Redesigning a nanobody against a DUF3870 protein

The target is a DUF3870 domain-containing protein from Pseudonocardiaceae: MDARKHMIVVGYAKVPAQSTTHATREFFSISLLVEPPDSRVLAVDSTAATAMAREWLSSLLVGADLTADDAPYLAAVDRNYVGTAAGSIKQAIRDAWRRFPAG

The starting nanobody, numbered sequentially along its chain: QVQLVESGGGLVQAGGSLRLSCAASRSDILVIDMGWYRQAPGKQRELVADIFISGDADYADSVKGRFTIARDNAKNTAYLQMNSLKPEDTAVYYCNAFIEGASLTQLWGQGTQVTVSS

Structure prediction before any mutation:
Amino acid sequence: MDARKHMIVVGYAKVPAQSTTHATREFFSISLLVEPPDSRVLAVDSTAATAMAREWLSSLLVGADLTADDAPYLAAVDRNYVGTAAGSIKQAIRDAWRRFPAG
Amino acid sequence: QVQLVESGGGLVQAGGSLRLSCAASRSDILVIDMGWYRQAPGKQRELVADIFISGDADYADSVKGRFTIARDNAKNTAYLQMNSLKPEDTAVYYCNAFIEGASLTQLWGQGTQVTVSS
């Protein structure tokens, strides 16, 4: 990783409140590494709670083209991620694709 | 260094309206979420409304249908339109923002008094 050559694209999602008090906000994020002018994802990190979930997200998104449609990845989350974070994962993916400067 | 600049507030009769504004002091930063919390004397601070960078807004149940939050991303400014105000809405209202940097950083405004007389 070389910050002078590599770009990080971060997508955010809200985490639903877990308490009757609304005193704090929590956010889920994914970080996508690219090397411009190439728009393909080289590496993925996230705030997912477990190492297995973080690795699963990496295996899903490494090689994805940020200039192409995100729909296949959203569909894969729907099919293969069973858990309460699926909505947050999809929101973060959509946010990262929207934020990428070529699109 | 970023600060939140708040305006609006004051004294209003029940049934009246007020509009709060909150602007980040820089427009060249990414503000992920902006909103308001409120705290009445002797009570816990509670989330009133917030608006995500996508435009998605959330509201406390007690203000739904009466308050509307909006944001202008070009100015990093949020607005809270408060209609049909009740004495129970009396509180200090604090602007809150989450800003992307080396880490996600939370900022608070100094607070604005809203007083609703019966």
């Amino acid at each position: 990783m070389d910050a002078r050559k590599h770009m990080i694209v971060v997508g955010y999602a809200k985490v639903p409140a877990q308490s009757t008090t609304h005193a704090t906000r929590e956010f889920f994020s994914i970080s996508l590494l690219v090397e411009p002018p190439d728009s393909r994802v080289l590496a993925v990190d996230s705030t997912a709670a477990t190492a297995m979930a973080r690795e699963w997200l990496s295996s899903l998104l490494v090689g994805a083209d940020l200039t192409a449609d995100d729909a296949p990845y959203l569909a894969a989350v729907d099919r293969n991620y069973v858990g309460t974070a699926a909505g947050s994962i999809k929101q973060a993916i959509r946010d990262a694709w929207r934020r990428f400067p070529a699109g | 260094q970023v600060q939140l600049v708040e305006s609006g507030g004051g004294l209003v009769q029940a049934g009246g309206s007020l509009r709060l504004s909150c602007a980040a002091s820089r427009s060249d930063i990414l503000v992920i979420d902006m909103g308001w919390y409120r705290q009445a004397p002797g009570k816990q601070r509670e989330l009133v409304a917030d608006i995500f960078i996508s435009g998605d807004a959330d509201y406390a149940d007690s203000v739904k249908g009466r308050f509307t939050i909006a944001r202008d991303n070009a100015k990093n400014t949020a607005y809270l339109q408060m209609n049909s105000l009740k004495p129970e809405d009396t509180a200090v209202y604090y602007c809150n923002a989450f800003i992307e940097g080396a880490s996600l950083t939370q900022l608070w405004g100094q607070g604005t008094q809203v007083t609703v007389s019966s």

All structures and outcomes here are computed predictions, not experimental measurements.

What happens in round 1, when the binder's CDR2 changes aspartate 56 to serine and aspartate 58 to glutamate?

Result: Predicted affinity falls, so the starting design remains the running best. Asp56 hydrogen-bonds to target Gln91, and Asp58 forms salt bridges with target Lys14 and Arg25. Side-chain length may matter to both, but the variant cannot be placed reliably on the target.

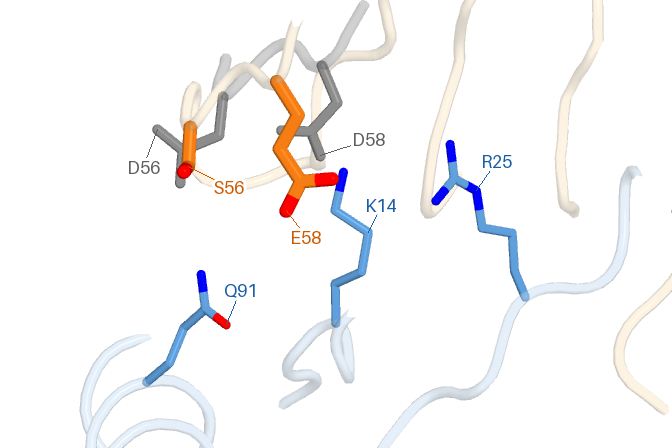
Aspartate 56 to serine and aspartate 58 to glutamate, old side chains gray and new orange, with target Lys14, Arg25 and Gln91 in blue. The close-ups each come from a single predicted structure, whose polar contacts are dashed; some don't hold up in repeat predictions, and the text doesn't count them.

What about aspartate 56 to glutamate, with leucine 104 to isoleucine in CDR3?

Result: The pair is predicted to be harmful. Both substitutions are conservative, yet they may disturb Asp56's bond to target Gln91 or Leu104's fit against target Phe27. The new contacts are uncertain.

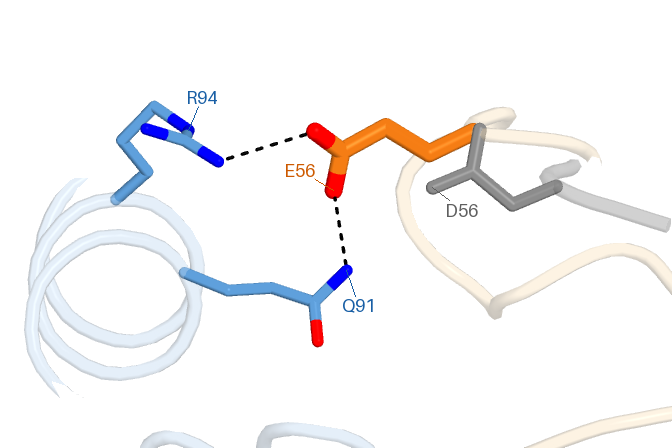
Aspartate 56 to glutamate, beside target Gln91 and Arg94.

How does leucine 30 to asparagine in CDR1 fare alongside aspartate 58 to glutamate?

Result: This is expected to reduce affinity. Leu30 only grazes target Arg99, whereas Asp58 holds two salt bridges. Glu58 has now appeared in two setbacks, but never alone or in a dependable model.

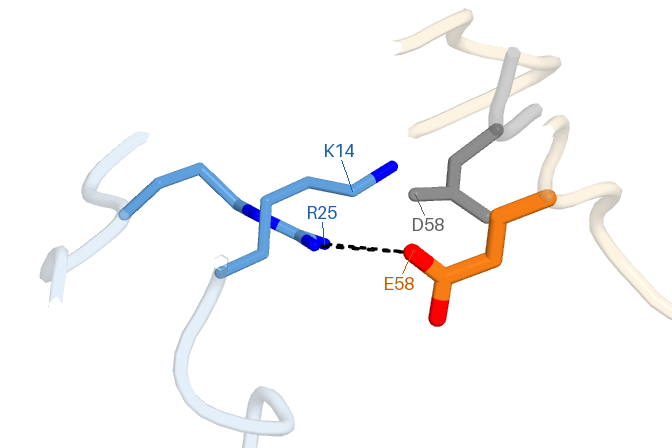
Aspartate 58 to glutamate, near target Lys14 and Arg25.

What follows from phenylalanine 52 to tyrosine in CDR2, plus leucine 104 to aspartate?

Result: Predicted affinity falls sharply. Phe52 lies against target Tyr12, Ala13, Lys14 and Phe27, the last also touched by binder Leu104. Burying a hydroxyl or a charge there could be costly, though no trustworthy pose shows it.

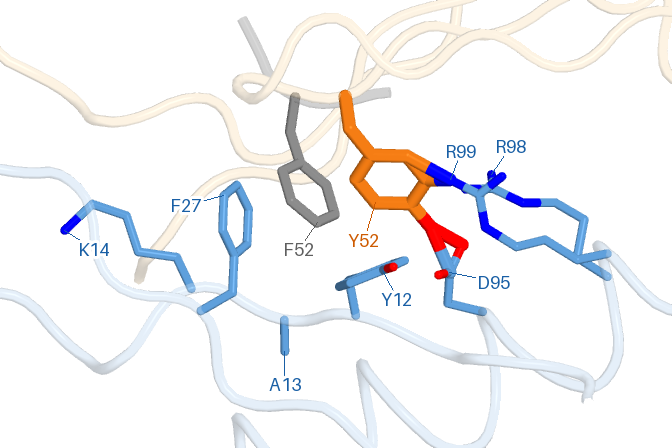
Phenylalanine 52 to tyrosine, among target residues including Tyr12, Ala13, Lys14 and Phe27.

What does glutamine 106 to arginine do in CDR3?

Result: It is predicted to be harmful. Gln106 has no lasting target contact and the variant's placement is unsure, so the contacts offer no explanation.

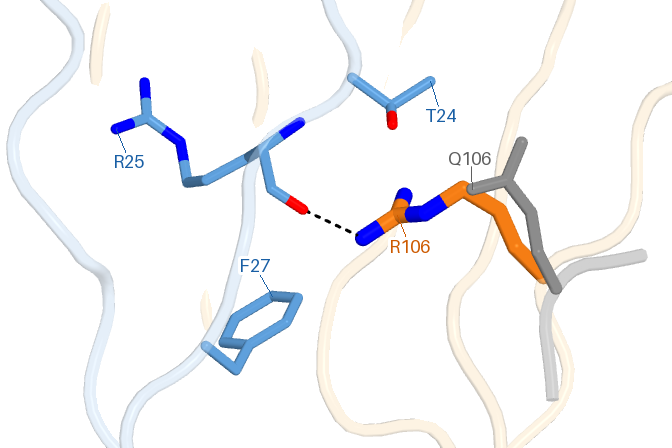
Glutamine 106 to arginine, with target Thr24, Arg25 and Phe27.

And leucine 104 to glutamine?

Result: Predicted affinity falls. A polar amide is probably a poorer partner than leucine for the ring of target Phe27, although where it settles is unclear.

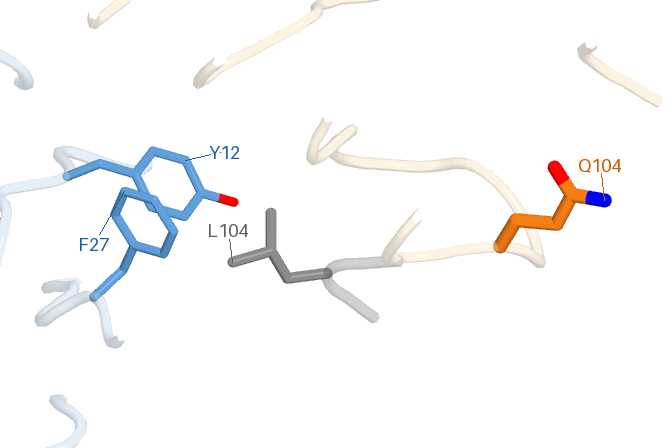
Leucine 104 to glutamine, overlaid on the earlier pose beside target Tyr12 and Phe27.

How does CDR1 respond to isoleucine 32 to leucine and methionine 34 to valine?

Result: The pair is expected to reduce affinity. Ile32 rests on target Tyr12 and Phe27, while Met34 makes no consistent target contact. Altered packing or loop support could be responsible, but there is no reliable pose to decide.

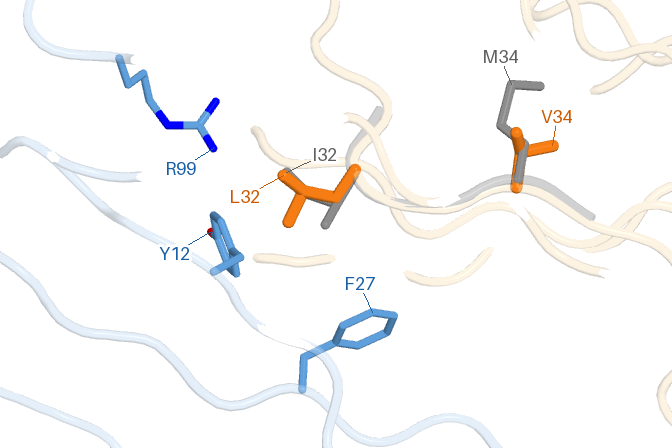
Isoleucine 32 to leucine and methionine 34 to valine, overlaid on the earlier pose with target Tyr12, Phe27 and Arg99.

What comes of glutamate 100 to phenylalanine in CDR3?

Result: Predicted affinity falls steeply. Glu100 both touches and hydrogen-bonds to target Tyr12. The new arrangement is uncertain, but a phenyl ring cannot make that bond, which suggests the polar group matters.

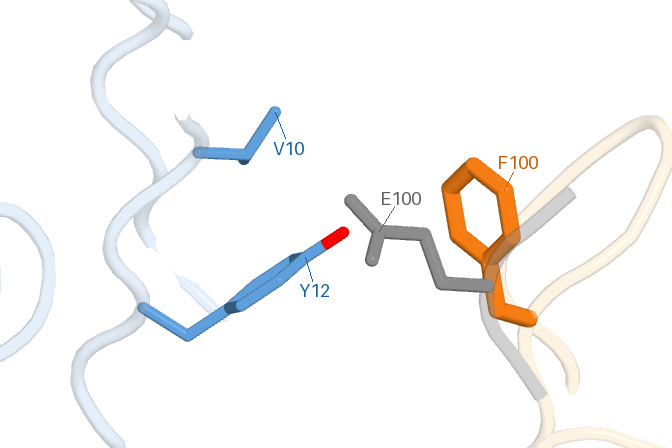
Glutamate 100 to phenylalanine, near target Val10 and Tyr12.

What of aspartate 33 to glutamine in CDR1, with phenylalanine 98 to tyrosine in CDR3?

Result: Together they are predicted to be harmful. Both original residues lean on target Phe27, and Phe98 also meets target Arg25. The variant has no convincing placement, and neither substitution can be singled out.

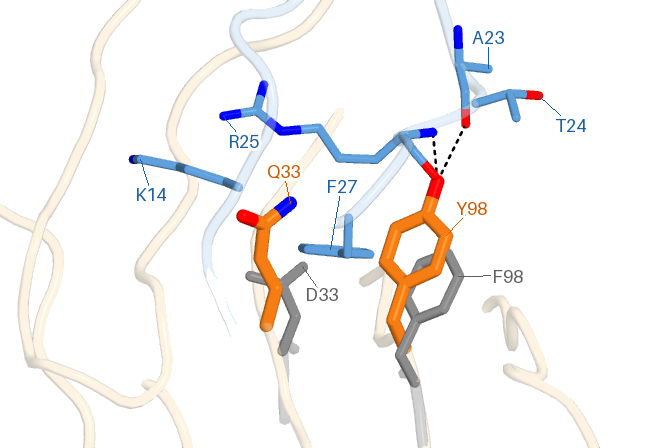
Aspartate 33 to glutamine and phenylalanine 98 to tyrosine, near target Arg25 and Phe27.

How does aspartate 33 to phenylalanine fare?

Result: Predicted affinity falls. A ring might seem a natural neighbour for target Phe27, but it may not fit where Asp33 sits. The model is too uncertain to tell.

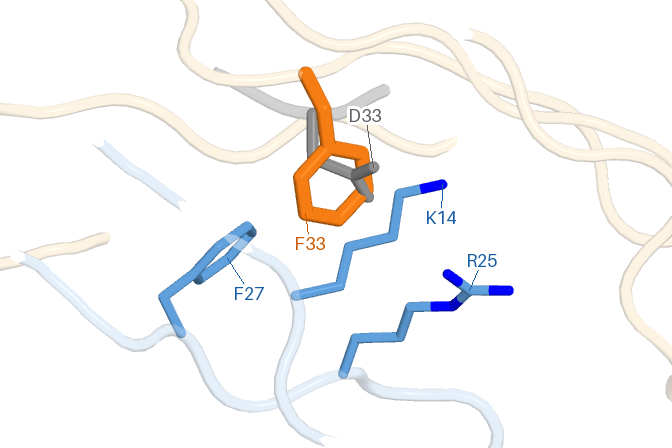
Aspartate 33 to phenylalanine, with target Lys14, Arg25 and Phe27.

What about aspartate 33 to leucine with phenylalanine 52 to valine?

Result: This round is expected to reduce affinity. The variant's contacts are unresolved, but valine probably cannot cover target Tyr12 and Phe27 as Phe52 does.

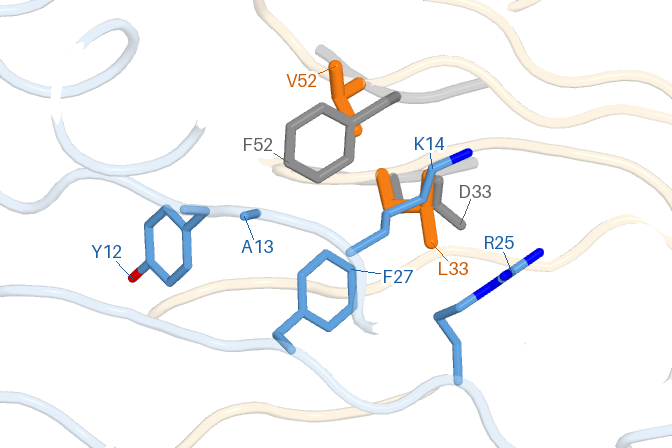
Aspartate 33 to leucine and phenylalanine 52 to valine, near target Tyr12, Lys14, Arg25 and Phe27.

What if aspartate 56 to glutamate is paired with leucine 104 to tryptophan?

Result: The combination is predicted to be harmful, leaving the starting design as the running best. Tryptophan may be too bulky for leucine's place against target Phe27, or the longer acid may miss target Gln91. Without a credible pose, both remain guesses.

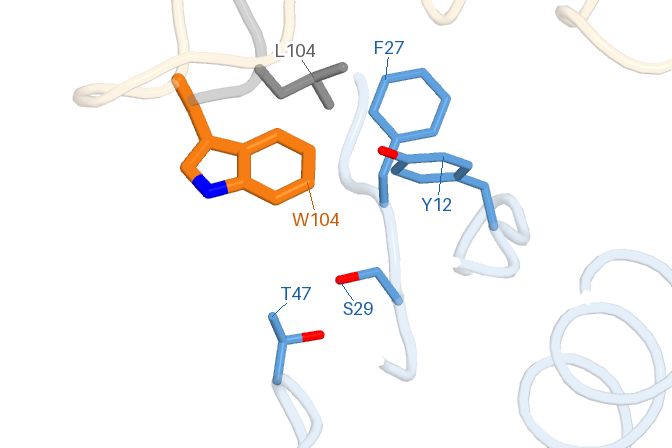
Leucine 104 to tryptophan, with target Tyr12, Phe27, Ser29 and Thr47.

What does leucine 30 to tyrosine do?

Result: Predicted affinity rises, and this becomes the running best. Where leucine merely brushes target Arg99, Tyr30 lies against target Tyr12 and Arg99 and hydrogen-bonds to Asp95 and Arg98 in the target's helix. Its ring plausibly supplies reach and surface, while its hydroxyl suits the charged neighbours. Elsewhere, binder Asp33 gains a salt bridge to target Arg25 as binder Asp58 loses one.

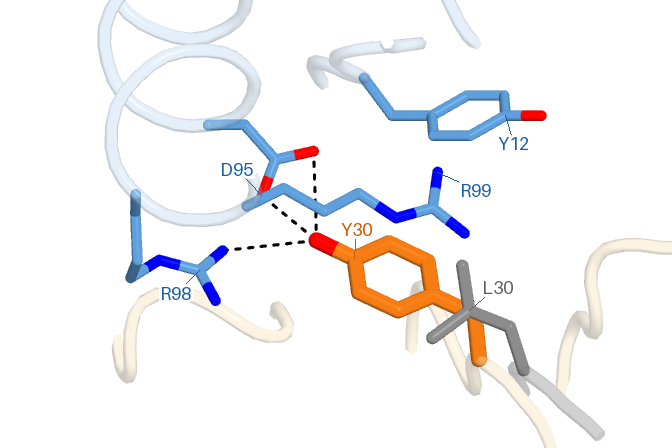
Leucine 30 to tyrosine, with target Tyr12, Asp95, Arg98 and Arg99.

With Tyr30 in place, what follows from isoleucine 53 to serine in CDR2 and glutamine 106 to arginine?

Result: Predicted affinity falls sharply. Ser53 hydrogen-bonds to target Asp95 and Arg98, which isoleucine hardly reaches. Arg106 trades glutamine's bond to the backbone of target Ala23 for contact with target Phe27. Meanwhile binder Leu104 leaves Phe27 and binder Phe98 leaves target Arg25, so lost packing may outweigh the new bonds.

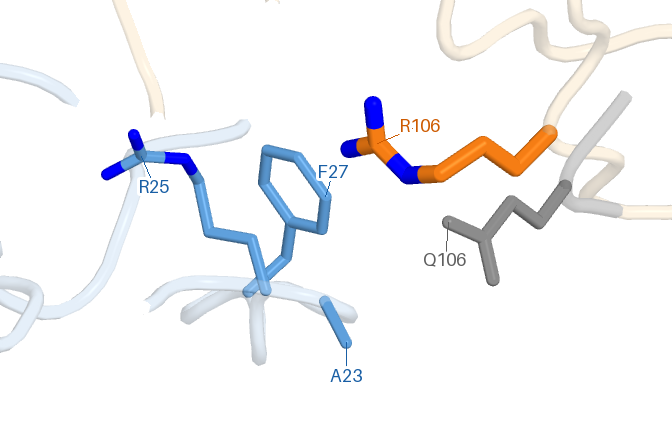
Glutamine 106 to arginine, near target Ala23, Arg25 and Phe27.

How about isoleucine 32 to tyrosine?

Result: It is expected to reduce affinity. Ile32 sits against target Tyr12 and Phe27, but Tyr32 keeps no stable target contact and the nanobody docks differently. The larger ring probably has no room in the original arrangement.

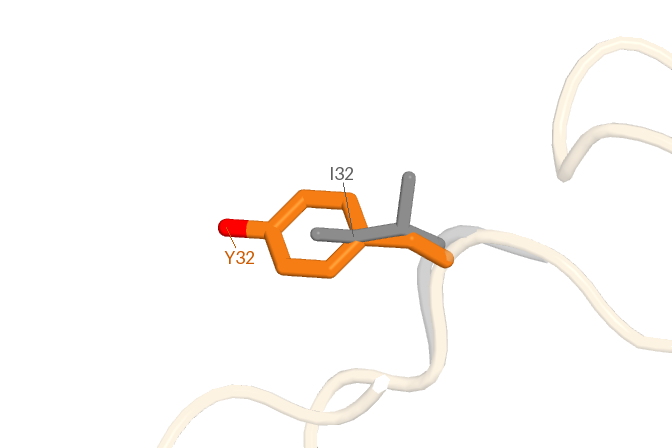
Isoleucine 32 to tyrosine, with the old binder overlaid on the new pose and no target residue near enough to draw.

What comes of serine 54 to aspartate in CDR2, together with glutamine 106 to arginine?

Result: The pair is predicted to be helpful, and both join Tyr30 in the running best. Serine only skims target Gln91 and Arg98, whereas Asp54 hydrogen-bonds to Gln91. Arg106 gives up the backbone bond to target Ala23 for one to Arg25, and rests on target Thr24, as binder framework residue Tyr37 now does too. Binder Asp56 takes over a salt bridge to target Lys14 from binder Asp50, while Asp33 loses its bridge to target Arg25 and Tyr37 its bond to the backbone of target His22. Arg106's earlier setbacks hint that Asp54 or the changed surroundings make the difference, but no variant isolates this.

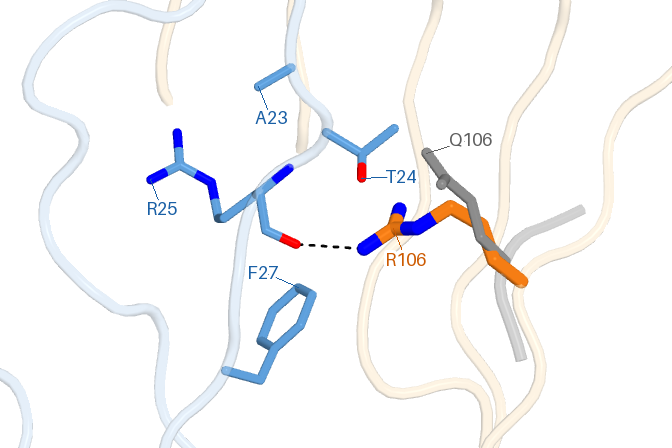
Glutamine 106 to arginine, with target Ala23, Thr24, Arg25 and Phe27.

What happens with aspartate 33 to leucine and phenylalanine 98 to tyrosine?

Result: This is expected to enhance affinity, and both substitutions are carried forward. The old residues touch target Phe27; the new ones cover both Phe27 and Arg25, and Tyr98 hydrogen-bonds to the Arg25 backbone. Binder Leu104 regains Phe27, Arg106 moves its bond back to target Ala23, and both Arg106 and Tyr37 leave target Thr24. Leucine plausibly suits the aromatic surface while the hydroxyl satisfies exposed backbone. Each appears in an earlier setback with another partner, so context seems to matter.

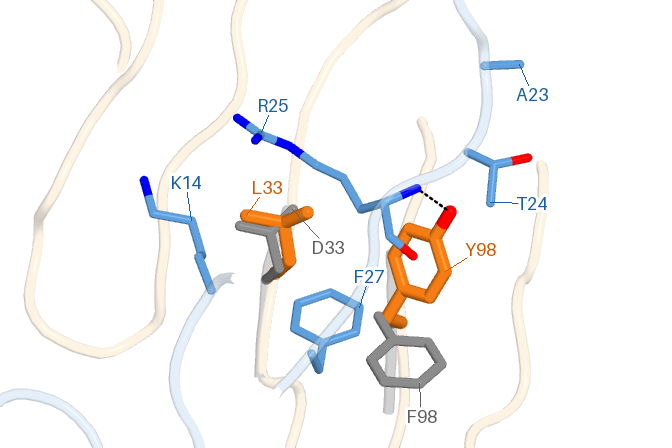
Aspartate 33 to leucine and phenylalanine 98 to tyrosine, near target Thr24, Arg25 and Phe27.

What does phenylalanine 52 to valine do on its own?

Result: Predicted affinity falls steeply. Valine still touches target Lys14 and Gln91 but no longer reaches Tyr12, Ala13 or Phe27. The salt bridge to Lys14 also passes from binder Asp56 back to Asp50, and Tyr30 stops resting on target Asp95. The broad ring appears necessary to span these target strands.

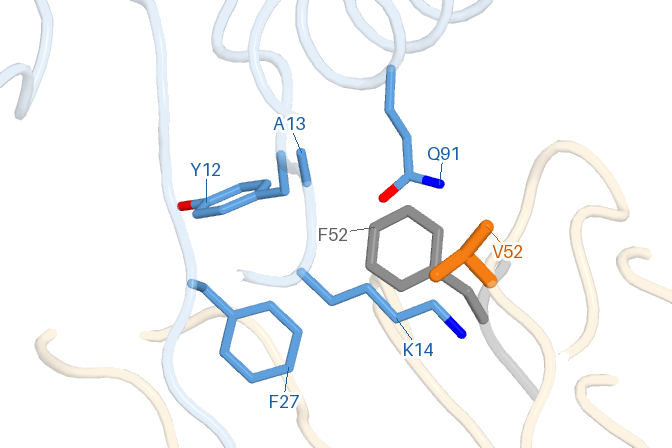
Phenylalanine 52 to valine, with target Tyr12, Ala13, Lys14, Phe27 and Gln91.

And leucine 104 to proline?

Result: It is predicted to be harmless but no real gain, so the running best keeps leucine. Proline retains target Phe27 and loses Tyr12. Binder Tyr37 picks up target Thr21 and Arg106 bonds to the backbone of target His22, while Asp58 loses a salt bridge to target Arg25. These changes may roughly cancel.

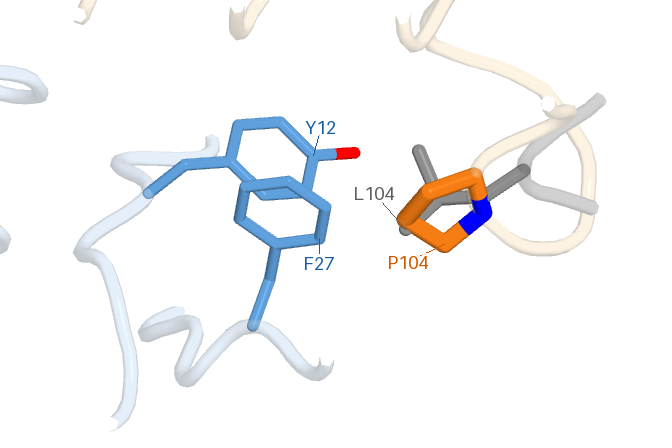
Leucine 104 to proline, beside target Tyr12 and Phe27.

The best design overall comes from round 17 and carries Tyr30, Leu33, Asp54, Tyr98 and Arg106. Its predicted affinity is far above that of the start, and its interface is modelled with moderate confidence.

Its sequence: QVQLVESGGGLVQAGGSLRLSCAASRSDIYVILMGWYRQAPGKQRELVADIFIDGDADYADSVKGRFTIARDNAKNTAYLQMNSLKPEDTAVYYCNAYIEGASLTRLWGQGTQVTVSS

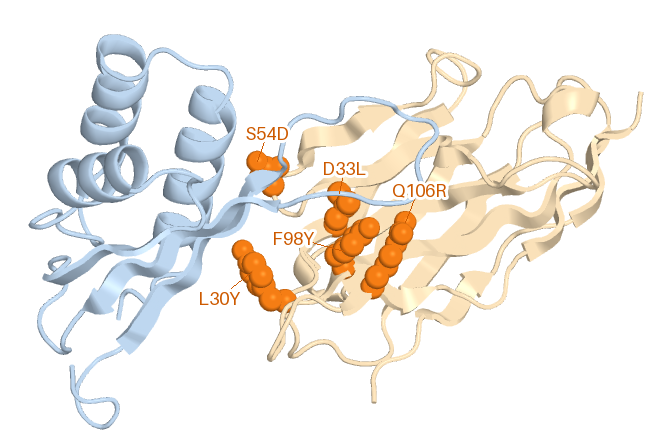
The final complex, target pale blue and binder pale orange, with side chains that differ from the start as orange spheres.

What, then, does this target want from a binder? The predictions favor closely fitted, largely nonpolar cover over target Tyr12 and Phe27, supplied by binder Phe52, Ile32, Leu33, Tyr98 and a compact residue at 104, either leucine or proline. They also favor side chains that both pack and hydrogen-bond. Tyr30, the only substitution predicted to help on its own, bonds to target Asp95 and Arg98, Tyr98 to the backbone of target Arg25, and Glu100 to target Tyr12. Around these, binder aspartates 50, 56 and 58 meet the positive charges of target Lys14 and Arg25. Asp54 and Arg106, favored as a pair, bond to target Gln91 and the Ala23 backbone respectively.

The predictions argue against shrinking binder Phe52, putting aromatic rings at 32, 33 or 100, and making 104 polar. Lengthening the acids at 56 and 58 also looks unfavorable, though that evidence comes only from paired substitutions. Extra hydrogen bonds seem a poor trade when they disturb the packing around target Phe27.